# Mutating an antibody Fv against a Prevotella DUF4248 protein

The target was a DUF4248 domain-containing protein from unclassified Prevotella.

Target sequence (residues written without a prefix): MFITNHYDQNTNQSSAIGRMELAQSYFPFLLPRSAWQKFKRLLRENPDLSGFAKQRRRTFLPSEVDTIYHHLGRP

Starting Fv (heavy chain H:, light chain L:, each numbered sequentially): VH: QVQLVQSGAEVKKPGASVKVSCKASGYTFTGRMMHWVRQAPGQGLEWMGWILFGAGGVNYAQKVQGRVTMTADTSTSTAYMDLRSLRSDDTAVYYCARLPGYIDGAVWGQGTTVTVSS VL: DIVMTQTPLSLSVTPGQPASISCKSSQSLLYSSGKNYLYWYLQKPGQPPQLLIYEASNRASGVPDRFSGSGSGTDFTLKISRVEAEDVGIYYCMQSREAPYTFGQGTKVEIK

Co-folded model of the target and the binder:
Amino acid sequence: MFITNHYDQNTNQSSAIGRMELAQSYFPFLLPRSAWQKFKRLLRENPDLSGFAKQRRRTFLPSEVDTIYHHLGRP
Amino acid sequence: QVQLVQSGAEVKKPGASVKVSCKASGYTFTGRMMHWVRQAPGQGLEWMGWILFGAGGVNYAQKVQGRVTMTADTSTSTAYMDLRSLRSDDTAVYYCARLPGYIDGAVWGQGTTVTVSS
Amino acid sequence: DIVMTQTPLSLSVTPGQPASISCKSSQSLLYSSGKNYLYWYLQKPGQPPQLLIYEASNRASGVPDRFSGSGSGTDFTLKISRVEAEDVGIYYCMQSREAPYTFGQGTKVEIK
């Protein structure tokens, strides 16, 4: 039986972090939605990161996370 | 030029509290992380936590969780580390630091010696 | 917590000779972006730590090219091609892959 391995088709997506998970790393005492709302405001207020506040995806790619870390610090 | 200048040395008794200040100059603080690291005499470096300036995010090392509060005053560009219920093994030099990963590089304060003794 | 283990804990080096310090982590420091969250610091006597190497292999601004970092995952090395008197102090590796940030125990480098 030949089973095509579909887990390779979007490797960047498999490495992505959810926006609420990333937000909670910066605001670990807030509930997920509250953490995201606060984090979203933080992203919006930084000119180099404001595009991330507007993106439609609910996840961040590893390279996007590195950019966020470079500007805010690594939680 | 970015500088972190800390408050002066403190001598405390067990059970007391200490509040160390860290004033930053040479850049805008809001949206940037400040770390606290301590070093007991003759020992290595121990990370205590970070605070995210202006946004109120914090993360504390488990060893000091429940005894530490990190705060910031954005109007004076000053971070604070308040450590309560002091023990003799809290005797250390306490550093504030901007650690690597920031666009502006790494900077450390000069250190604040806290001595806890009977 | 990620445990950082440095070897040796002490080095006594003839001036002009090379030195090599190992740092091993209990978990991979490699992030899915391809970056290793491993840093090398030098703490000279009476001073706060100063950054030498960031992200395993990049020299910080102003650091002489006799310092180099290498490695990935769990095994990292700091090399000093020719030790000078100003290089005396305690060298630390640090990880920021996940909180709590952790340091190696330090390697004291002396001139003999």

All structures and binding outcomes described here were computed by a predictive model, not measured.

## Trial 1: H:M33→F

H:M33→F was predicted to diminish binding relative to the starting design, which remained the reference. In CDR-H1, the methionine lay against target Y26, G73, R74 and P75, and its backbone hydrogen-bonded to that of L72. Phenylalanine kept these neighbours but lost the bond, and H:Y102 also let go of L72. The rigid ring probably fitted less well than a flexible chain.

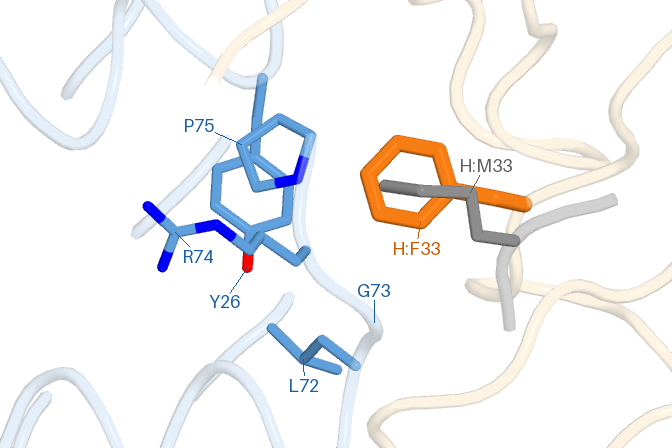
H:M33→F beside target Y26 and L72 to P75, with the old side chain gray, the new one orange and target residues blue. These views use one predicted model apiece and draw its polar contacts as dashes; the text goes by what most predictions agree on, which may be fewer bonds.

## Trial 2: H:M33→Y

The predicted effect of H:M33→Y was strongly negative, and the mutation was dropped. No reliable binding pose emerged, so the tyrosine's contacts could not be read. A ring carrying an extra hydroxyl may have been even harder than phenylalanine to fit against target Y26 and G73 to P75.

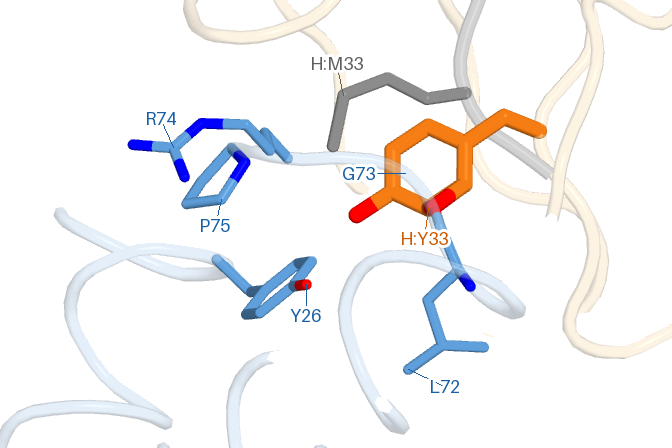
H:M33→Y with target Y26, L72, G73, R74 and P75.

## Trial 3: H:L52→D

H:L52→D was expected to reduce affinity sharply, so the reference stood. This CDR-H2 leucine had nestled against a hydrophobic patch formed by target Y26, F27 and L42. The variant could not be placed with confidence, but burying a carboxylate among such residues would plausibly strip away its water with little in return.

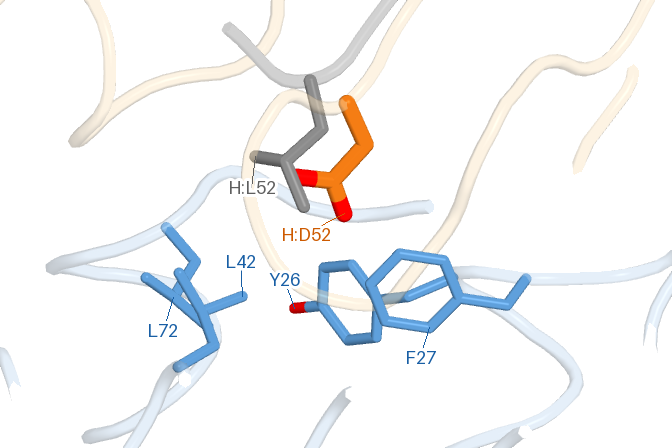
H:L52→D laid onto the earlier design's pose, with target Y26, F27, L42 and L72.

## Trial 4: H:Y102→R

With H:Y102→R, predicted binding was essentially unchanged, and tyrosine stayed. From CDR-H3, it had touched target L72 and G73 and hydrogen-bonded to the L72 backbone. Arginine leaned on H70 instead. H:M33 gained contact with L72, while H:I103 lost its backbone bond to H70 and H:V58 left F29. The tyrosine's particular contacts thus seemed replaceable.

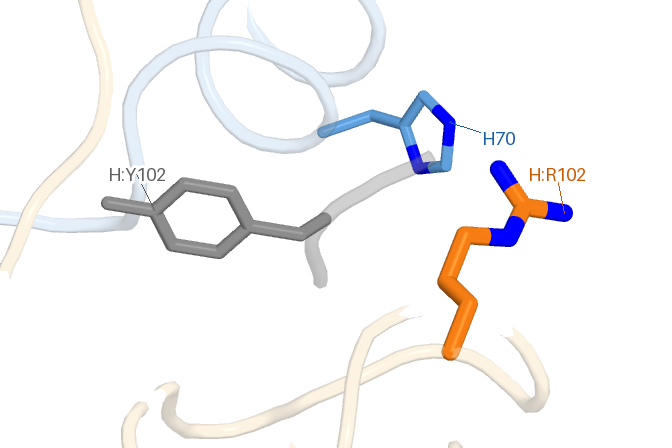
H:Y102→R near target H70, with the old binder laid onto the new pose.

## Trial 5: H:G56→T and L:S32→M

Together, H:G56→T and L:S32→M were expected to leave affinity about the same, and neither was kept. In CDR-H2, the glycine had only grazed target F27, whereas threonine hydrogen-bonded to K38. In CDR-L1, methionine retained serine's contact with P62, reached I17, V65 and D66, and made a backbone hydrogen bond to S14.

Elsewhere, the bonds from H:A55 to K38 and from H:Y102 to L72 disappeared, as did the contact between H:V58 and F29. Such losses may have cancelled the local gains.

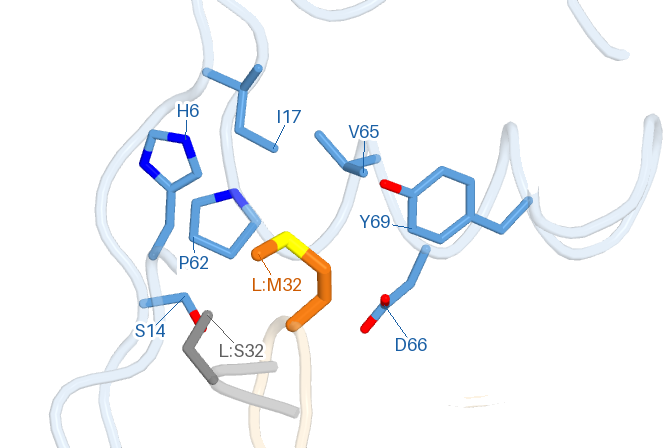
L:S32→M among target S14, I17, P62, V65 and D66, with the old binder laid onto the new pose.

## Trial 6: H:M33→L and H:Y102→W

The pair H:M33→L and H:Y102→W was predicted to stabilize the complex, and this variant became the reference. Leucine gave up target P75 but preserved the contacts with Y26, G73 and R74 and the backbone bond to L72. Tryptophan rested on H70 and H71, where tyrosine had engaged L72 and G73.

The gain came despite lost hydrogen bonds from H:A55 to K38 and from H:I103 to H70. Leucine may have fitted snugly with less flexibility to lose, or the broad indole may have suited the histidines, but neither mutation was tested alone.

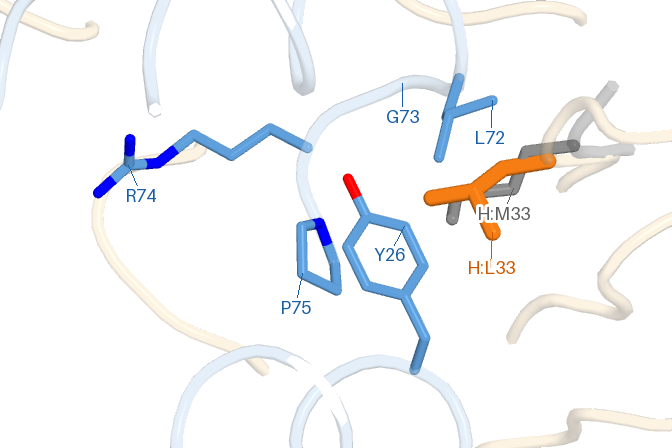
H:M33→L with target Y26 and L72 to P75.

## Trial 7: L:S32→A

L:S32→A was expected to enhance affinity and was carried forward. Serine and alanine both sat against target P62, so the contacts did not explain the gain. One possibility is that a small nonpolar group suited the proline ring better than a hydroxyl that prefers water.

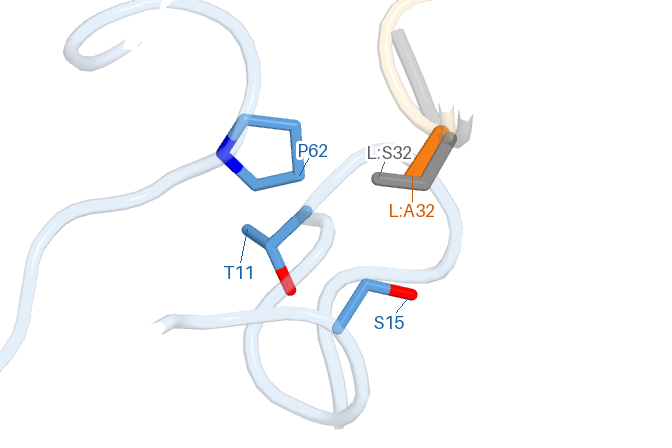
L:S32→A near target T11, S15 and P62.

## Trial 8: H:L33→A and L:A32→S

Combining H:L33→A with L:A32→S was predicted to destabilize the complex severely, and both were discarded. The pose shifted. H:A33 touched only target L72, without leucine's backbone bond or its contacts with Y26, G73 and R74, while L:S32 merely brushed S15 and P62. Some new contacts formed, but H:R32 lost its bond to the H71 backbone, H:L52 left F27 and H:V58 left F29.

Restoring serine undid the previous gain, yet the size of the drop suggested that underfilling the space around H:33 also contributed.

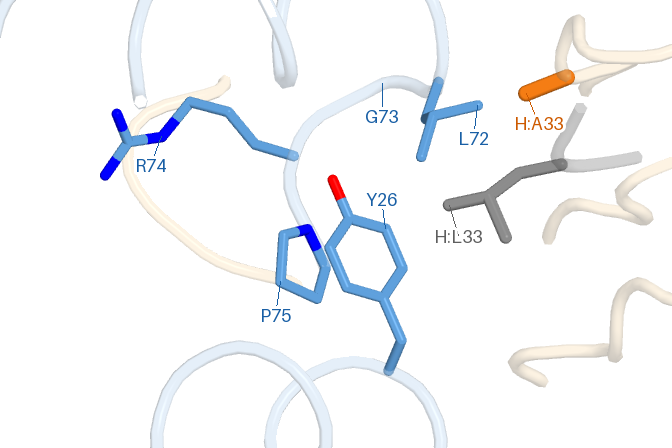
H:L33→A with target Y26 and L72 to P75.

## Trial 9: H:G57→L

H:G57→L was predicted to diminish binding greatly, leaving the reference in place. The CDR-H2 glycine had made only glancing contact with target Y26 and F27, and the variant yielded no trustworthy pose. Glycine can matter without contributing much surface: here it may have left necessary room or allowed a backbone shape that leucine disfavors.

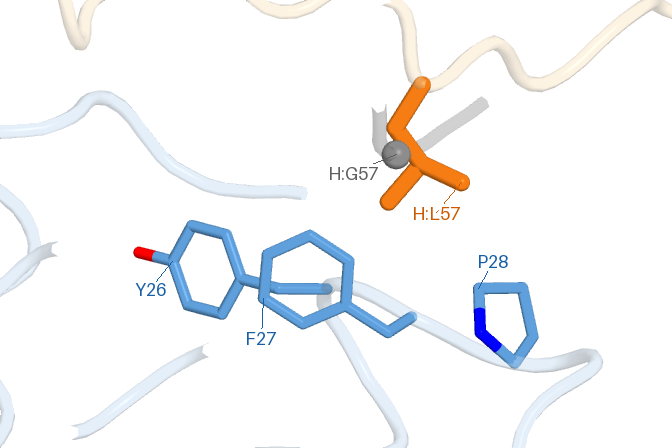
H:G57→L beside target Y26, F27 and P28.

## Trial 10: H:V58→Y

For H:V58→Y the predicted effect was positive, and the mutation joined the reference. Both residues reached from CDR-H2 to target F29. With the partner unchanged, the benefit probably came from a better fit, since an aromatic ring can cover more of a phenylalanine than a short valine can.

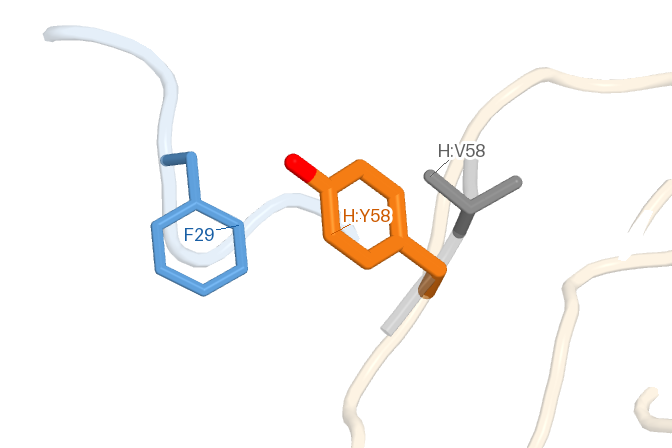
H:V58→Y next to target F29.

## Trial 11: L:K35→E

L:K35→E was expected to reduce affinity, so lysine was retained. This CDR-L1 residue had lain against target D66, offering a positive charge to the acid. Glutamate put a negative charge close to it instead, making repulsion the likely cause.

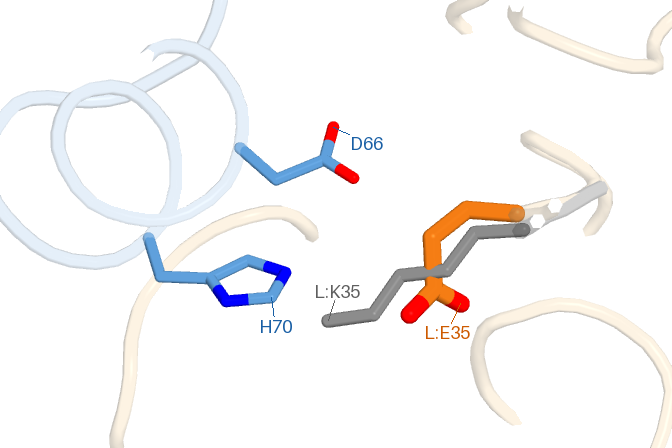
L:K35→E with target D66 and H70.

## Trial 12: L:Y37→D

The predicted effect of L:Y37→D was neutral, and the reference did not change. The CDR-L1 tyrosine had hydrogen-bonded to target D66 and R74. Aspartate lost the link to D66 but stayed against R74 and formed a salt bridge with it, while L:K35 gained a salt bridge with D66. Charge pairing apparently compensated for the lost hydrogen bonding, and this acid, unlike L:E35, had found a positive partner.

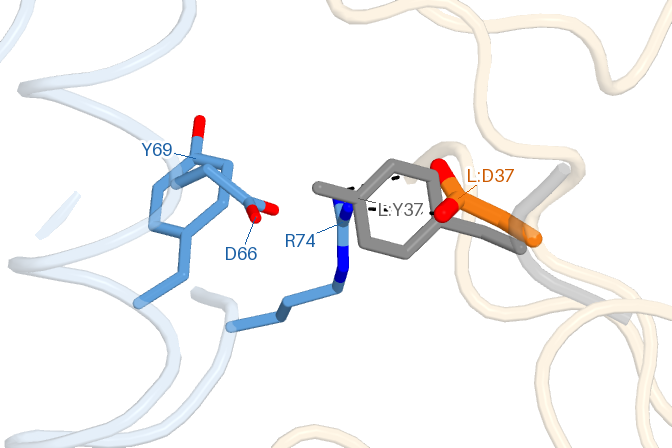
L:Y37→D among target D66, Y69 and R74.

## Trial 13: H:W102→E

H:W102→E was predicted neither to boost nor to diminish binding appreciably, and tryptophan stayed. In the current reference it touched target H70; glutamate did too, adding a backbone hydrogen bond to that residue. Along with the earlier arginine, this suggested a tolerant position where a large ring was not essential.

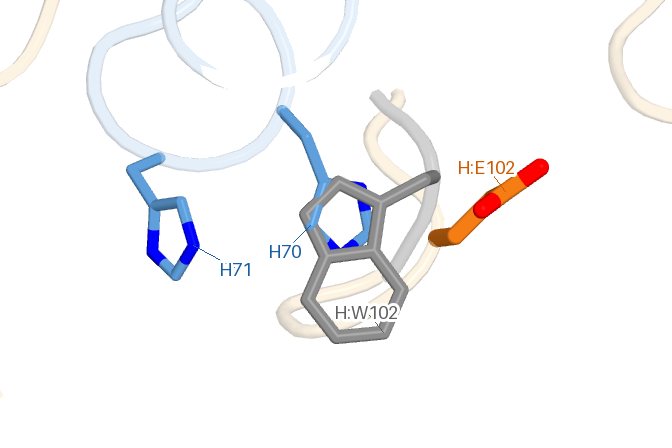
H:W102→E beside target H70 and H71.

## Trial 14: H:G57→Y and L:E98→Y

Introducing H:G57→Y with L:E98→Y was expected to reduce affinity drastically, and neither was adopted. H:Y57 pressed against target F27 and K38, where glycine had hardly made contact. In CDR-L3, L:E98 had lacked a steady partner, and its replacement only skimmed R74.

The binder shifted, and H:L33 lost Y26, G73 and its backbone bond to L72. Bulk at H:57 may have levered it out of position, consistent with the leucine result there, although a contribution from L:Y98 could not be excluded.

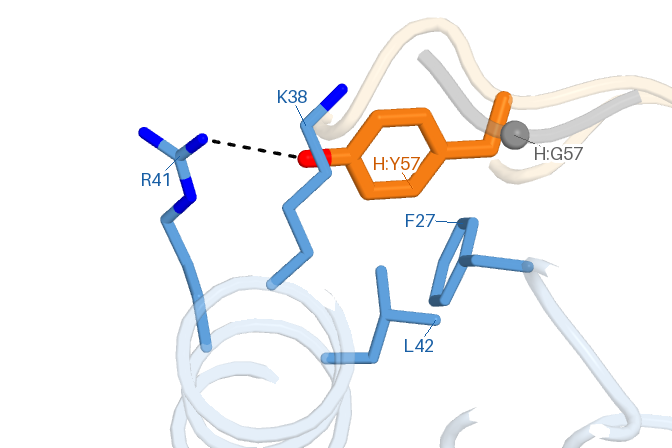
H:G57→Y with target F27, K38, R41 and L42, the old binder laid onto the new pose.

## Trial 15: H:G57→A

H:G57→A was predicted to destabilize the complex, so glycine remained. Alanine made fuller contact with target F27, as did H:A55, but H:L52 lost its hold on Y26. Even a methyl group seemed to disturb how the loop sat, though at less cost than leucine.

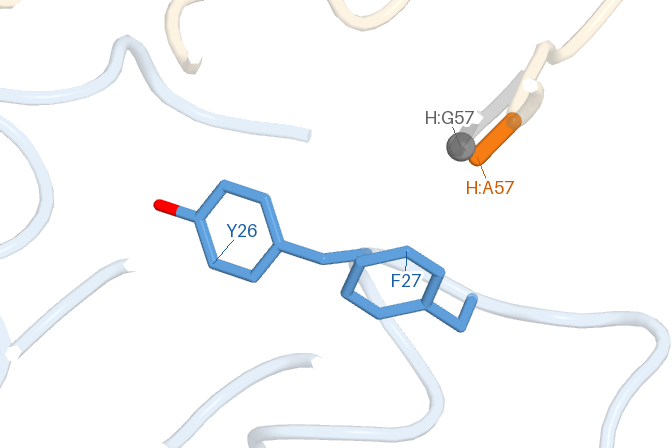
H:G57→A near target Y26 and F27.

## The resulting design

The best design was the reference established in trial 10, carrying H:M33→L, H:V58→Y, H:Y102→W and L:S32→A. Together, these mutations were predicted to boost binding greatly over the start, with a confidently modelled interface.

Final sequence: VH: QVQLVQSGAEVKKPGASVKVSCKASGYTFTGRLMHWVRQAPGQGLEWMGWILFGAGGYNYAQKVQGRVTMTADTSTSTAYMDLRSLRSDDTAVYYCARLPGWIDGAVWGQGTTVTVSS VL: DIVMTQTPLSLSVTPGQPASISCKSSQSLLYASGKNYLYWYLQKPGQPPQLLIYEASNRASGVPDRFSGSGSGTDFTLKISRVEAEDVGIYYCMQSREAPYTFGQGTKVEIK

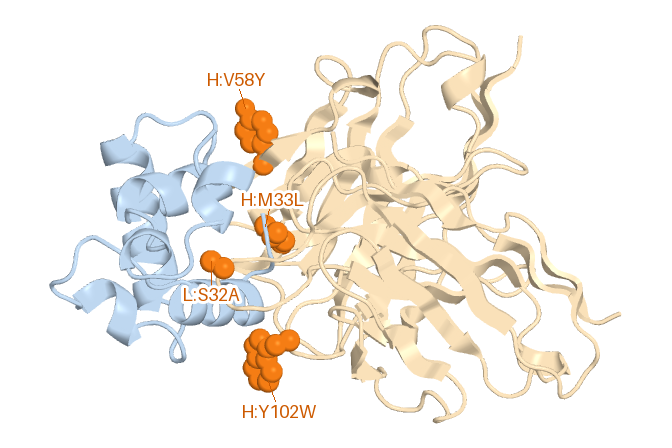
The whole final complex, with the target pale blue, the binder pale orange and side chains that differ from the start as orange spheres.

## What this target wants from a binder

The predictions favored hydrophobic heavy-chain residues against target Y26, F27 and F29: leucine at H:52 and an aromatic ring at H:58, alongside the untested H:W50. At H:33 they favored a medium-sized aliphatic side chain that lay against Y26, G73 and R74 while preserving the backbone bond to L72. H:57 did best as glycine, whereas H:102 accepted aromatic and charged residues alike.

On the light chain, the models preferred alanine to serine at L:32 against target P62, and lysine to glutamate at L:35 beside D66. L:37 could engage R74 through either a hydrogen bond or a salt bridge. L:Y31 and L:S33 also met P62 and D66, and L:S96, L:R97 and L:Y101 hydrogen-bonded to R74, though none of these was varied.

The choices to avoid, according to the predictions, were aromatic rings and probably very small residues at H:33, any added bulk at H:57, and acids at H:52 or L:35. New contacts were no assurance of better predicted binding when existing ones were lost elsewhere.